Designing a nanobody against a TfoX/Sxy family protein

The most distinctive residue of this site is a phenylalanine on a loop, between a methionine and two glycines. It belongs to the target, a TfoX/Sxy family protein from Hyphomicrobiales. All structures and binding changes here are computed by a model, not measured.

Target: MAFDDPESIRELFSAFGTVSVRRMFGGHGVFADGLMFALESDGELFLKADDLTIPKLAAENSEPFVYKAKGREVALSYWKLPERLYDEPDDFAGFAREAFGAAQRAVRMKPKTKKAPKPEPKTKKQKPKRR

Starting nanobody: QVQLVESGGGSVQAGGSLRLSCAASGNVGSIKAIGWFRQGPGKEREGVASIIPLVDKTYYTDSVKGRFTISQDNAKNTIYLQMNSLKPEDTAMYFCAGGLYYTRSPLNPSFYNYWGRGTQVTVSS

Folding the sequences together gives this model.
Amino acid sequence: MAFDDPESIRELFSAFGTVSVRRMFGGHGVFADGLMFALESDGELFLKADDLTIPKLAAENSEPFVYKAKGREVALSYWKLPERLYDEPDDFAGFAREAFGAAQRAVRMKPKTKKAPKPEPKTKKQKPKRR
Amino acid sequence: QVQLVESGGGSVQAGGSLRLSCAASGNVGSIKAIGWFRQGPGKEREGVASIIPLVDKTYYTDSVKGRFTISQDNAKNTIYLQMNSLKPEDTAMYFCAGGLYYTRSPLNPSFYNYWGRGTQVTVSS
Repeated sequence: MAFDDPESIRELFSAFGTVSVRRMFGGHGVFADGLMFALESDGELFLKADDLTIPKLAAENSEPFVYKAKGREVALSYWKLPERLYDEPDDFAGFAREAFGAAQRAVRMKPKTKKAPKPEPKTKKQKPKRR
Repeated sequence: QVQLVESGGGSVQAGGSLRLSCAASGNVGSIKAIGWFRQGPGKEREGVASIIPLVDKTYYTDSVKGRFTISQDNAKNTIYLQMNSLKPEDTAMYFCAGGLYYTRSPLNPSFYNYWGRGTQVTVSS
């Protein structure tokens, strides 16, 4: 019922594959290939989500982990694991793969710069490299 | 139960840097948010920076944006505040605080449950 120890979390995620579970303030992070795609807080599990995955989660009556404050949106993109999936390993694995996909997409879209202005992709400047 | 111990305060000239540390012990898994707060002479306690560690989301009051950075070290159960380009108005007692709940107001001291005893930061002109 409550998933607040690493072994129980790893067992649940075994339908998806091998994961690393790391203790953190507030709970545990769940990682695959070094990328966090799920988390545990207060014995409940949450999956990384984005615009591509949220509709399916919402159809299962899921809800966001942390309400967005002051317009910062990126860190609030975790949604509660739908309750029925705890007993449905094949469906769970599907949702977990979608969460991993969302985490991968988020990394590809993040600017690498921490303080400096973000890189500007508009420079698709392959404008004619004239000869 | 959670204990929070601040360190790293001291005196520095304007333009200088300091790094504060907040070492947490006890049931750190219960702490959903951790923040730095400060209280200057004759002023009310105000939020400076906070973090929701599980999702690495940070918040800063406007007067410190671009100068202060909050960060975490999970292996040491420690939260840091790197303070650069310090100004005399940054002079205050700085407190680490831990909250048991997620909140939309992460810089509001009323939502924090555990508090350290504070560390003094003094910035000379």

Numbering is sequential along each chain, not by an antibody scheme. Initially, binder Ala24, Val28, Ile31, Ile34, Pro53 and Ile79 surround that phenylalanine, target Phe25. Each step mutates the best binder so far, the parent sequence, and is compared with it.

1. Leu54 to Phe, Tyr102 to Ile. Leu54 in CDR2 lies against target Met24, Gly26, Gly27, Leu39 and Ser41, while Tyr102 in CDR3 hydrogen-bonds to target Ser41 and touches Phe65. The predicted binding verdict: worsened, so the parent stays. No reliable pose emerges to show why.

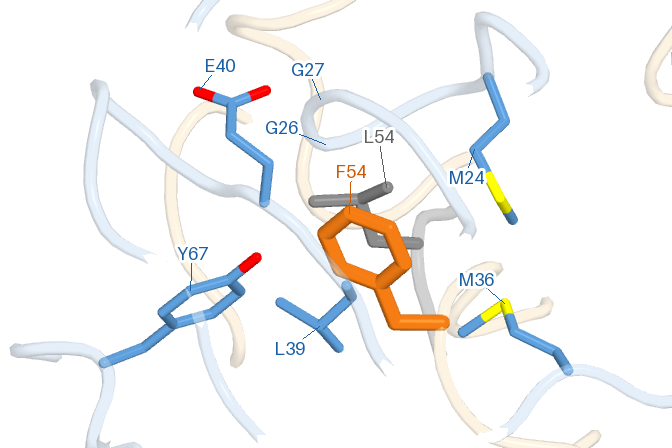
Leu54 to Phe near target Met24, Gly26 and Leu39, with the old side chain gray, the new one orange and target residues blue. Here and below, any dashes link polar atoms that lie close in one sampled model; the discussion ignores those that don't recur across predictions.

2. Lys57 to Leu in CDR2, Thr103 to Gln in CDR3. Neither old residue has a steady target contact. The modelled hold becomes tighter, and both mutations are kept. Leu57 grazes target Val74, and Gln103 makes a backbone hydrogen bond to target Tyr67, which may help anchor CDR3.

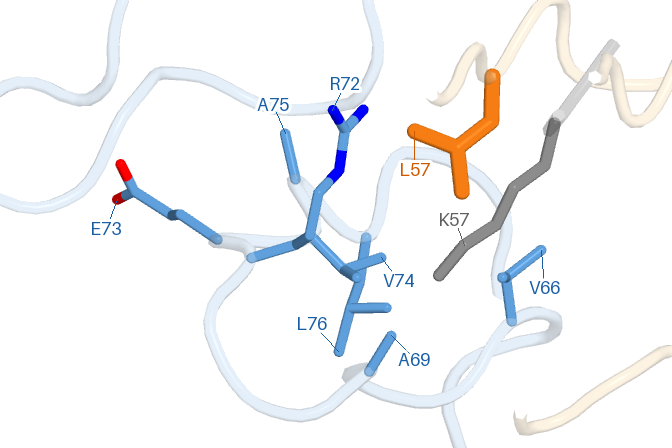
Lys57 to Leu near target Ala69, Val74 and Leu76.

3. Val55 to Phe, Tyr59 to Val, both in CDR2. Val55 touches target Phe65 and Tyr78, and Tyr59 rests on target Ala69. According to the prediction, this variant binds better, and it becomes the parent. The pose shifts, Val59 has no steady contact, and Phe55 adds target Leu39 and Leu76. Its ring probably fills this hydrophobic patch more fully.

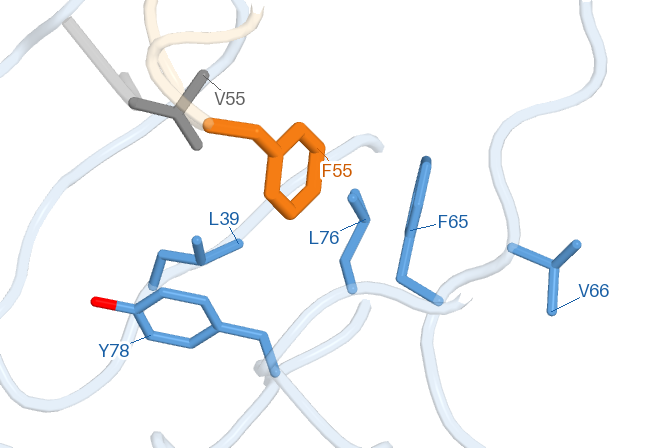
Val55 to Phe among target Leu39, Phe65, Leu76 and Tyr78.

4. Phe55 to Tyr, Pro106 to Tyr. Phe55 occupies that patch, and Pro106 in CDR3 brushes target Tyr67. For predicted binding, the pair is strongly detrimental and is dropped. Tyr55 keeps the same partners and Tyr106 leans on target Tyr67, but the binder moves, losing backbone hydrogen bonds from Gln103 to target Tyr67 and Arg104 to target Lys70. Those losses may outweigh the added packing.

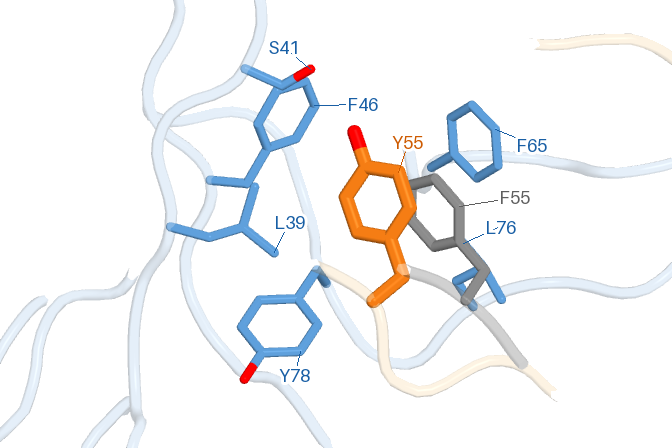
Phe55 to Tyr among target Leu39, Phe46, Phe65 and Tyr78.

5. Leu54 to Pro, Tyr102 to Phe. Leu54 sits against the target's glycine loop, and Tyr102 bonds to target Ser41. The variant shows a large loss of predicted affinity and is discarded. It has no dependable pose, though proline could distort CDR2 and phenylalanine lacks the bonding hydroxyl.

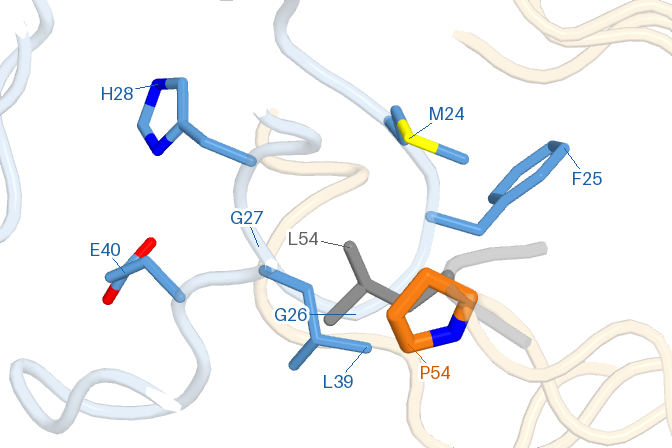
Leu54 to Pro near target Met24, Gly26, Gly27 and Leu39.

6. Ile31 to Leu, Leu54 to His. Ile31 in CDR1 touches target Phe25 and bonds backbone to backbone with target Gly26, which Leu54 also contacts. The computed verdict: binding is much worsened, and the parent stands. The pose is uncertain, but histidine may be too polar beside target Met24 and Leu39.

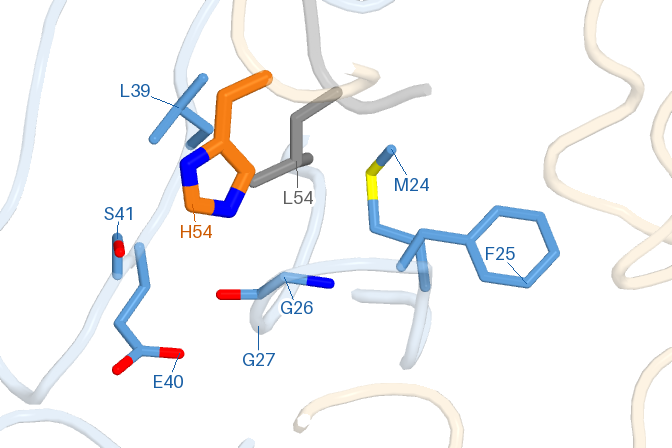
Leu54 to His near target Met24, Leu39 and Ser41.

7. Thr58 to Phe, Tyr102 to Phe. Thr58 in CDR2 has no steady partner, while Tyr102 meets target Ser41 and Phe65. The expected hold is looser, so neither is kept. Phe58 finds no partner either. In a shifted pose, Phe102 retains target Phe65 but not the Ser41 bond, and binder Arg104 loses its bond to target Lys70. The missing hydroxyl is a plausible cause.

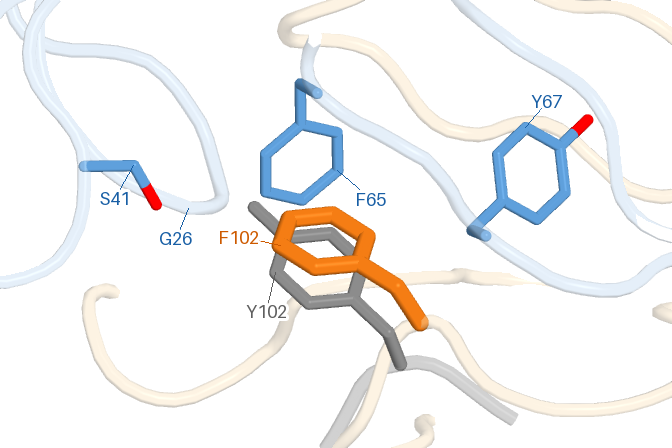
Tyr102 to Phe near target Ser41, Phe65 and Tyr67.

8. Ile31 to Gln, Tyr102 to Val. Ile31 contacts target Phe25 and Gly26, and Tyr102 contacts target Ser41 and Phe65. The prediction has this variant binding worse than the parent, which stays. The binder shifts, with Gln31 keeping only the backbone bond and Val102 touching target Tyr67 instead. Losses at both positions probably contribute.

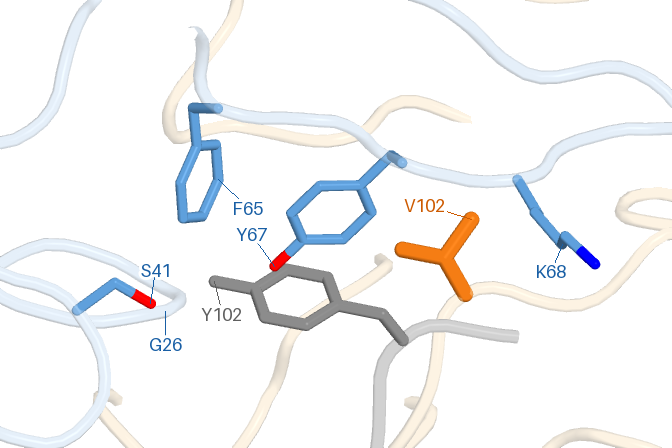
Tyr102 to Val near target Ser41, Phe65 and Tyr67.

9. Val28 to Asp, Lys32 to Thr, both in CDR1. Val28 flanks target Phe25, and Lys32 forms a salt bridge with target Asp42. As far as modelled binding goes, the pair is detrimental and is dropped. Asp28 loses contact, and Thr32 only skims target Phe25 and Gly26. The pose moves, breaking bonds from binder Gly29 to target Gly26 and binder Tyr102 to target Ser41. Losing both nonpolar packing and a charge pair likely unsettles CDR1.

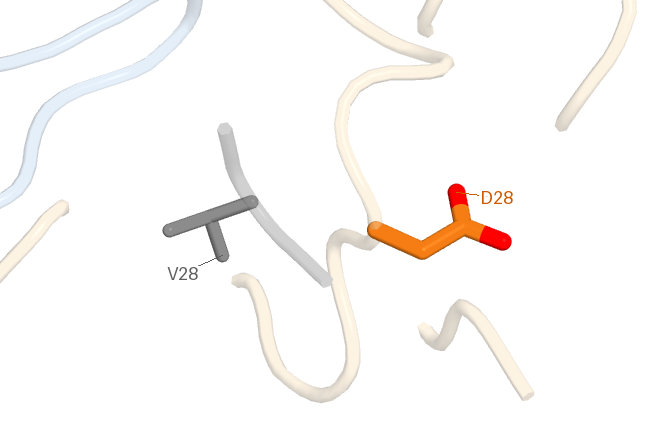
Val28 to Asp, with the old binder laid onto the new pose and no target residue close enough to draw.

10. Lys32 to Ser, Gln103 to Tyr. Lys32 pairs with target Asp42, and Gln103 bonds to target Tyr67. Predicted affinity falls sharply, and the parent stays. Serine cannot make the salt bridge, but without a trustworthy pose the cause remains open.

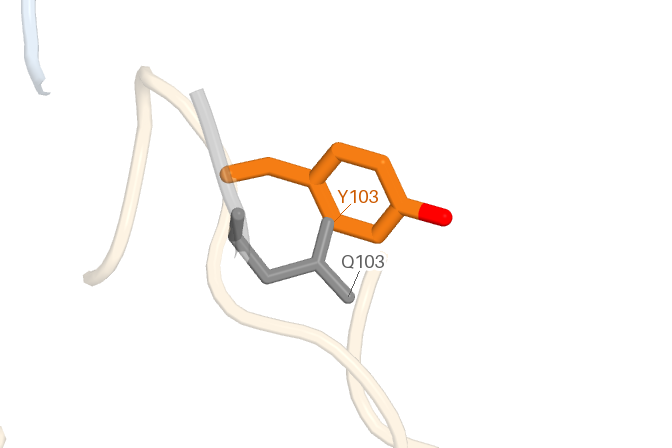
Gln103 to Tyr, with no target residue close enough to draw.

11. Ile31 to Ala, Phe111 to Glu. Ile31 contacts target Phe25 and Gly26, while Phe111 in CDR3 has no steady contact. The verdict on predicted binding: improved, and both carry forward. Ala31 keeps only its backbone bond, and Glu111 stays off the interface. As the pose shifts, binder Lys32 reaches target Gly26, binder Asn74 hydrogen-bonds to target Arg22, and binder Asn77 meets target Phe25. The smaller side chain at 31 may permit this reseating.

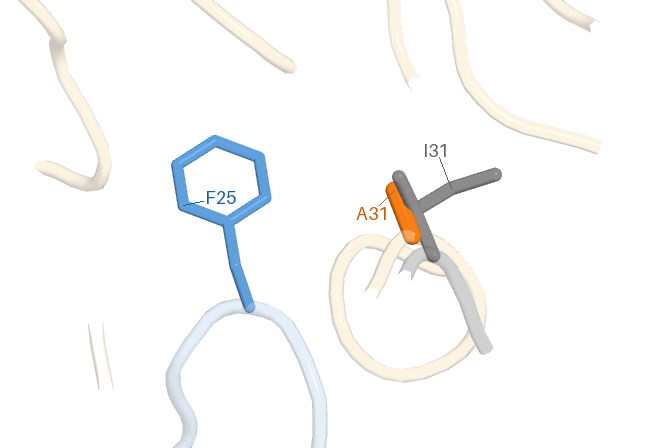
Ile31 to Ala beside target Phe25.

12. Leu54 to Lys, Thr58 to Leu. Leu54 now touches target Met24, Gly26, Gly27 and Leu39, and Thr58 still lacks a partner. The computed hold is far looser, so both are dropped. The model cannot place the binder confidently, perhaps because a charge is costly in such nonpolar surroundings.

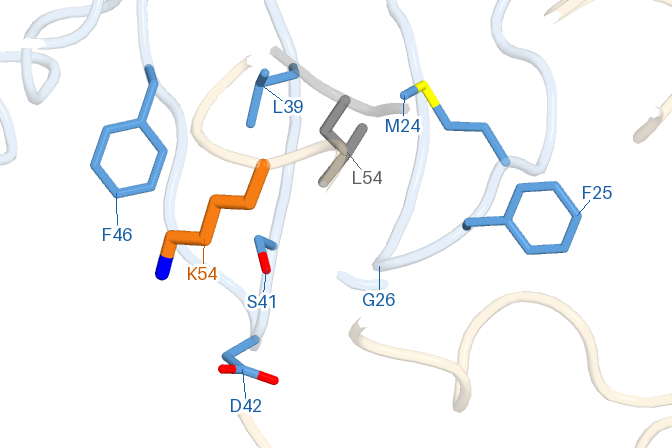
Leu54 to Lys near target Met24, Leu39 and Asp42.

13. Ala31 to Ile, Ile52 to Ser. Ala31 bonds to target Gly26, and Ile52 in CDR2 lies on target Tyr67. By the prediction, this variant binds far worse, and the parent stays. Ile31 regains target Phe25 and Ser52 still touches Tyr67, but binder Leu54 loses target Gly27 and binder Asn74 loses its bond to target Arg22. Either bulk at 31 or polarity at 52 could be responsible.

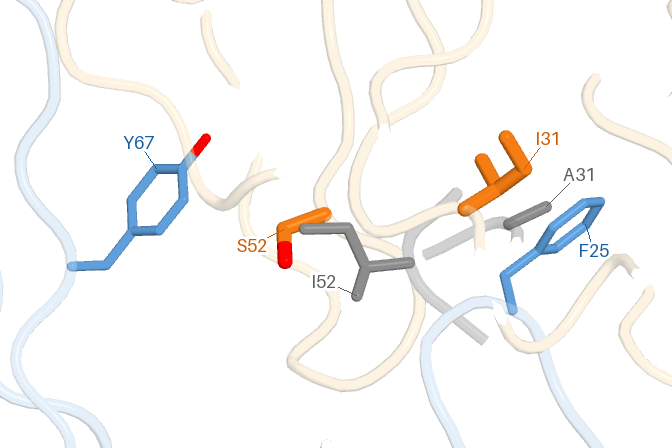
Ala31 to Ile and Ile52 to Ser, with target Phe25 and Tyr67.

14. Ile34 to Val, Gln103 to Val. Ile34 in CDR1 touches target Phe25, while Gln103 by now only grazes target Tyr67, Lys68 and Ala69. For expected binding, the pair is beneficial and joins the parent. Val34 keeps its contact, and Val103 restores the backbone bond to target Tyr67. Target Phe25 gains binder Ala31 and loses binder Asn77. The smaller residues may let both loops settle better.

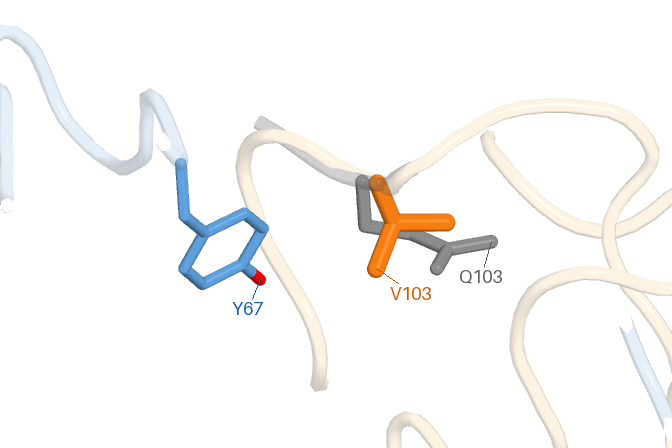
Gln103 to Val beside target Tyr67.

15. Ala31 to Ile, Arg104 to Gly. Ala31 contacts target Phe25 and Gly26, and Arg104 in CDR3 bonds backbone to backbone with target Lys70. The result is a loss of predicted affinity, and neither is kept. Ile31 retains both contacts, but Gly104 merely brushes target Lys68, Ala69 and Lys70. Binder Gly26, Lys32 and Leu57 lose target Arg23, Gly26 and Tyr67, respectively. Glycine may loosen CDR3, and isoleucine may crowd CDR1.

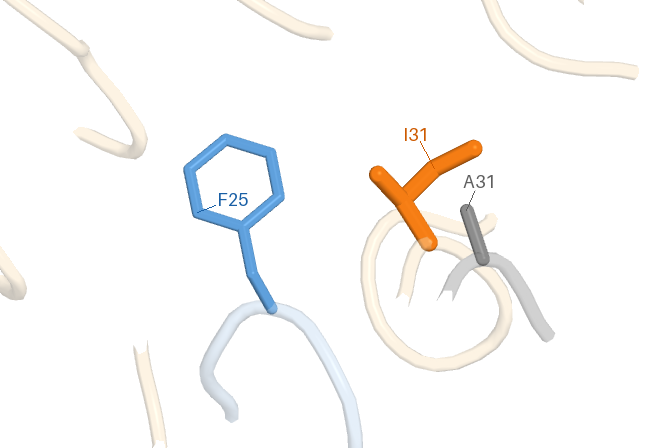
Ala31 to Ile beside target Phe25.

16. Gly29 to Ser, Leu54 to Ile. Gly29 in CDR1 bonds to the backbone of target Gly26, and Leu54 spans target Met24, Gly26, Gly27 and Leu39. The modelled binding verdict: worsened, leaving the parent in place. Ser29 adds packing and a backbone bond with target Gly27, while Ile54 trades target Met24 and Gly27 for Phe65. The pose shifts and binder Asn74 loses its bond to target Arg22, suggesting that even small shape changes disturb this fit.

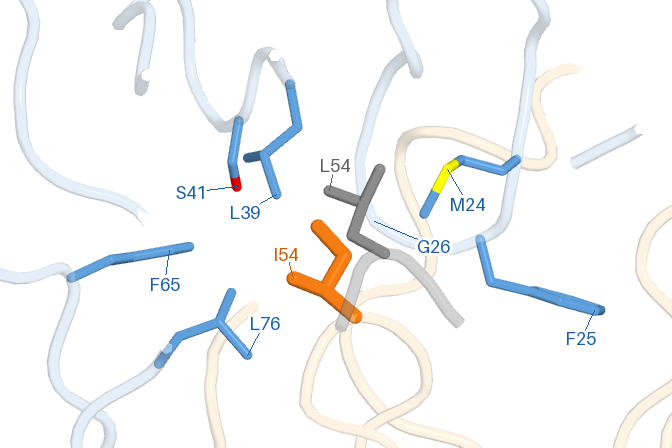
Leu54 to Ile near target Met24, Gly26, Leu39 and Phe65.

17. Asn27 to Tyr, Phe55 to Trp. Asn27 in CDR1 grazes target Arg23, and Phe55 covers target Leu39, Phe65, Leu76 and Tyr78. The predicted hold is much looser, and both are dropped. Tyr27 still only grazes, while Trp55 adds target Phe46 in a shifted pose. The contacts alone do not explain the loss, though the larger ring may wedge the binder out of position.

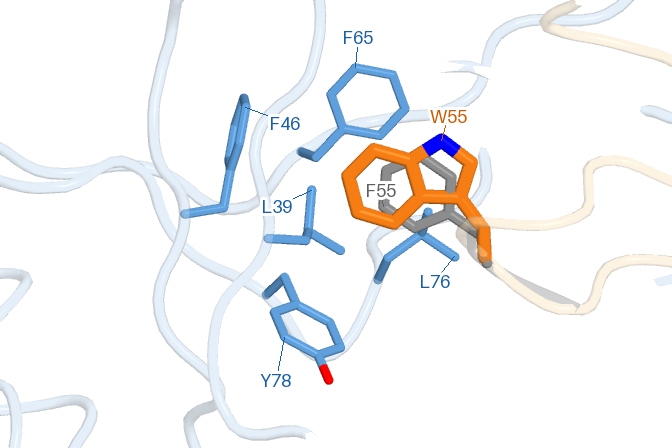
Phe55 to Trp among target Leu39, Phe46, Phe65, Leu76 and Tyr78, with the old binder laid onto the new pose.

The best design comes from step 14 and carries Ala31, Val34, Phe55, Leu57, Val59, Val103 and Glu111. It is predicted to bind far better than the start, with a confidently modelled interface.

Final nanobody: QVQLVESGGGSVQAGGSLRLSCAASGNVGSAKAVGWFRQGPGKEREGVASIIPLFDLTVYTDSVKGRFTISQDNAKNTIYLQMNSLKPEDTAMYFCAGGLYYVRSPLNPSEYNYWGRGTQVTVSS

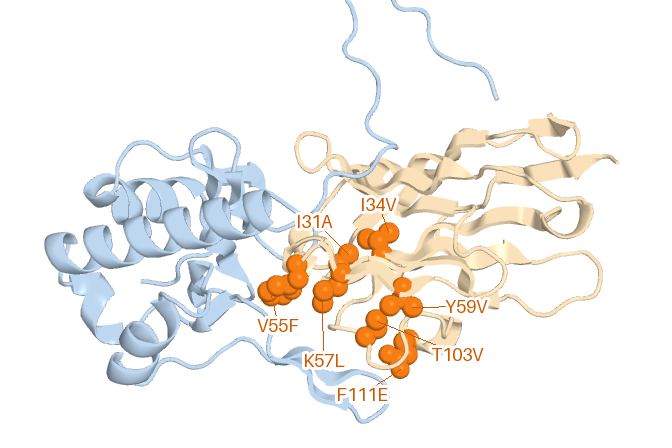
The final complex, with the target pale blue, the binder pale orange and side chains that differ from the start as orange spheres.

So what does this target want? The mutations come in pairs, so single-position preferences are inferences. The predictions favor a nonpolar pocket around target Phe25, built from binder Ala24, Val28, Ala31, Val34, Pro53 and Ile79, with a small side chain at 31. In CDR2 they favor leucine at 54 against the target's glycine loop, phenylalanine at 55 on the hydrophobic patch, and aliphatic residues at 52 and 57 beside target Tyr67.

The favored polar anchors are binder Lys32 with target Asp42, binder Tyr102 with target Ser41, and framework Asn74 with target Arg22. Backbone bonds tie binder positions 29 and 31 to target Gly26, and 103 and 104 to target Tyr67 and Lys70.

The predictions argue against replacing binder Leu54, Tyr102 or Lys32, enlarging Phe55, or putting a charge at 28 or glycine at 104. They also disfavor extra contacts that come at the expense of existing hydrogen bonds.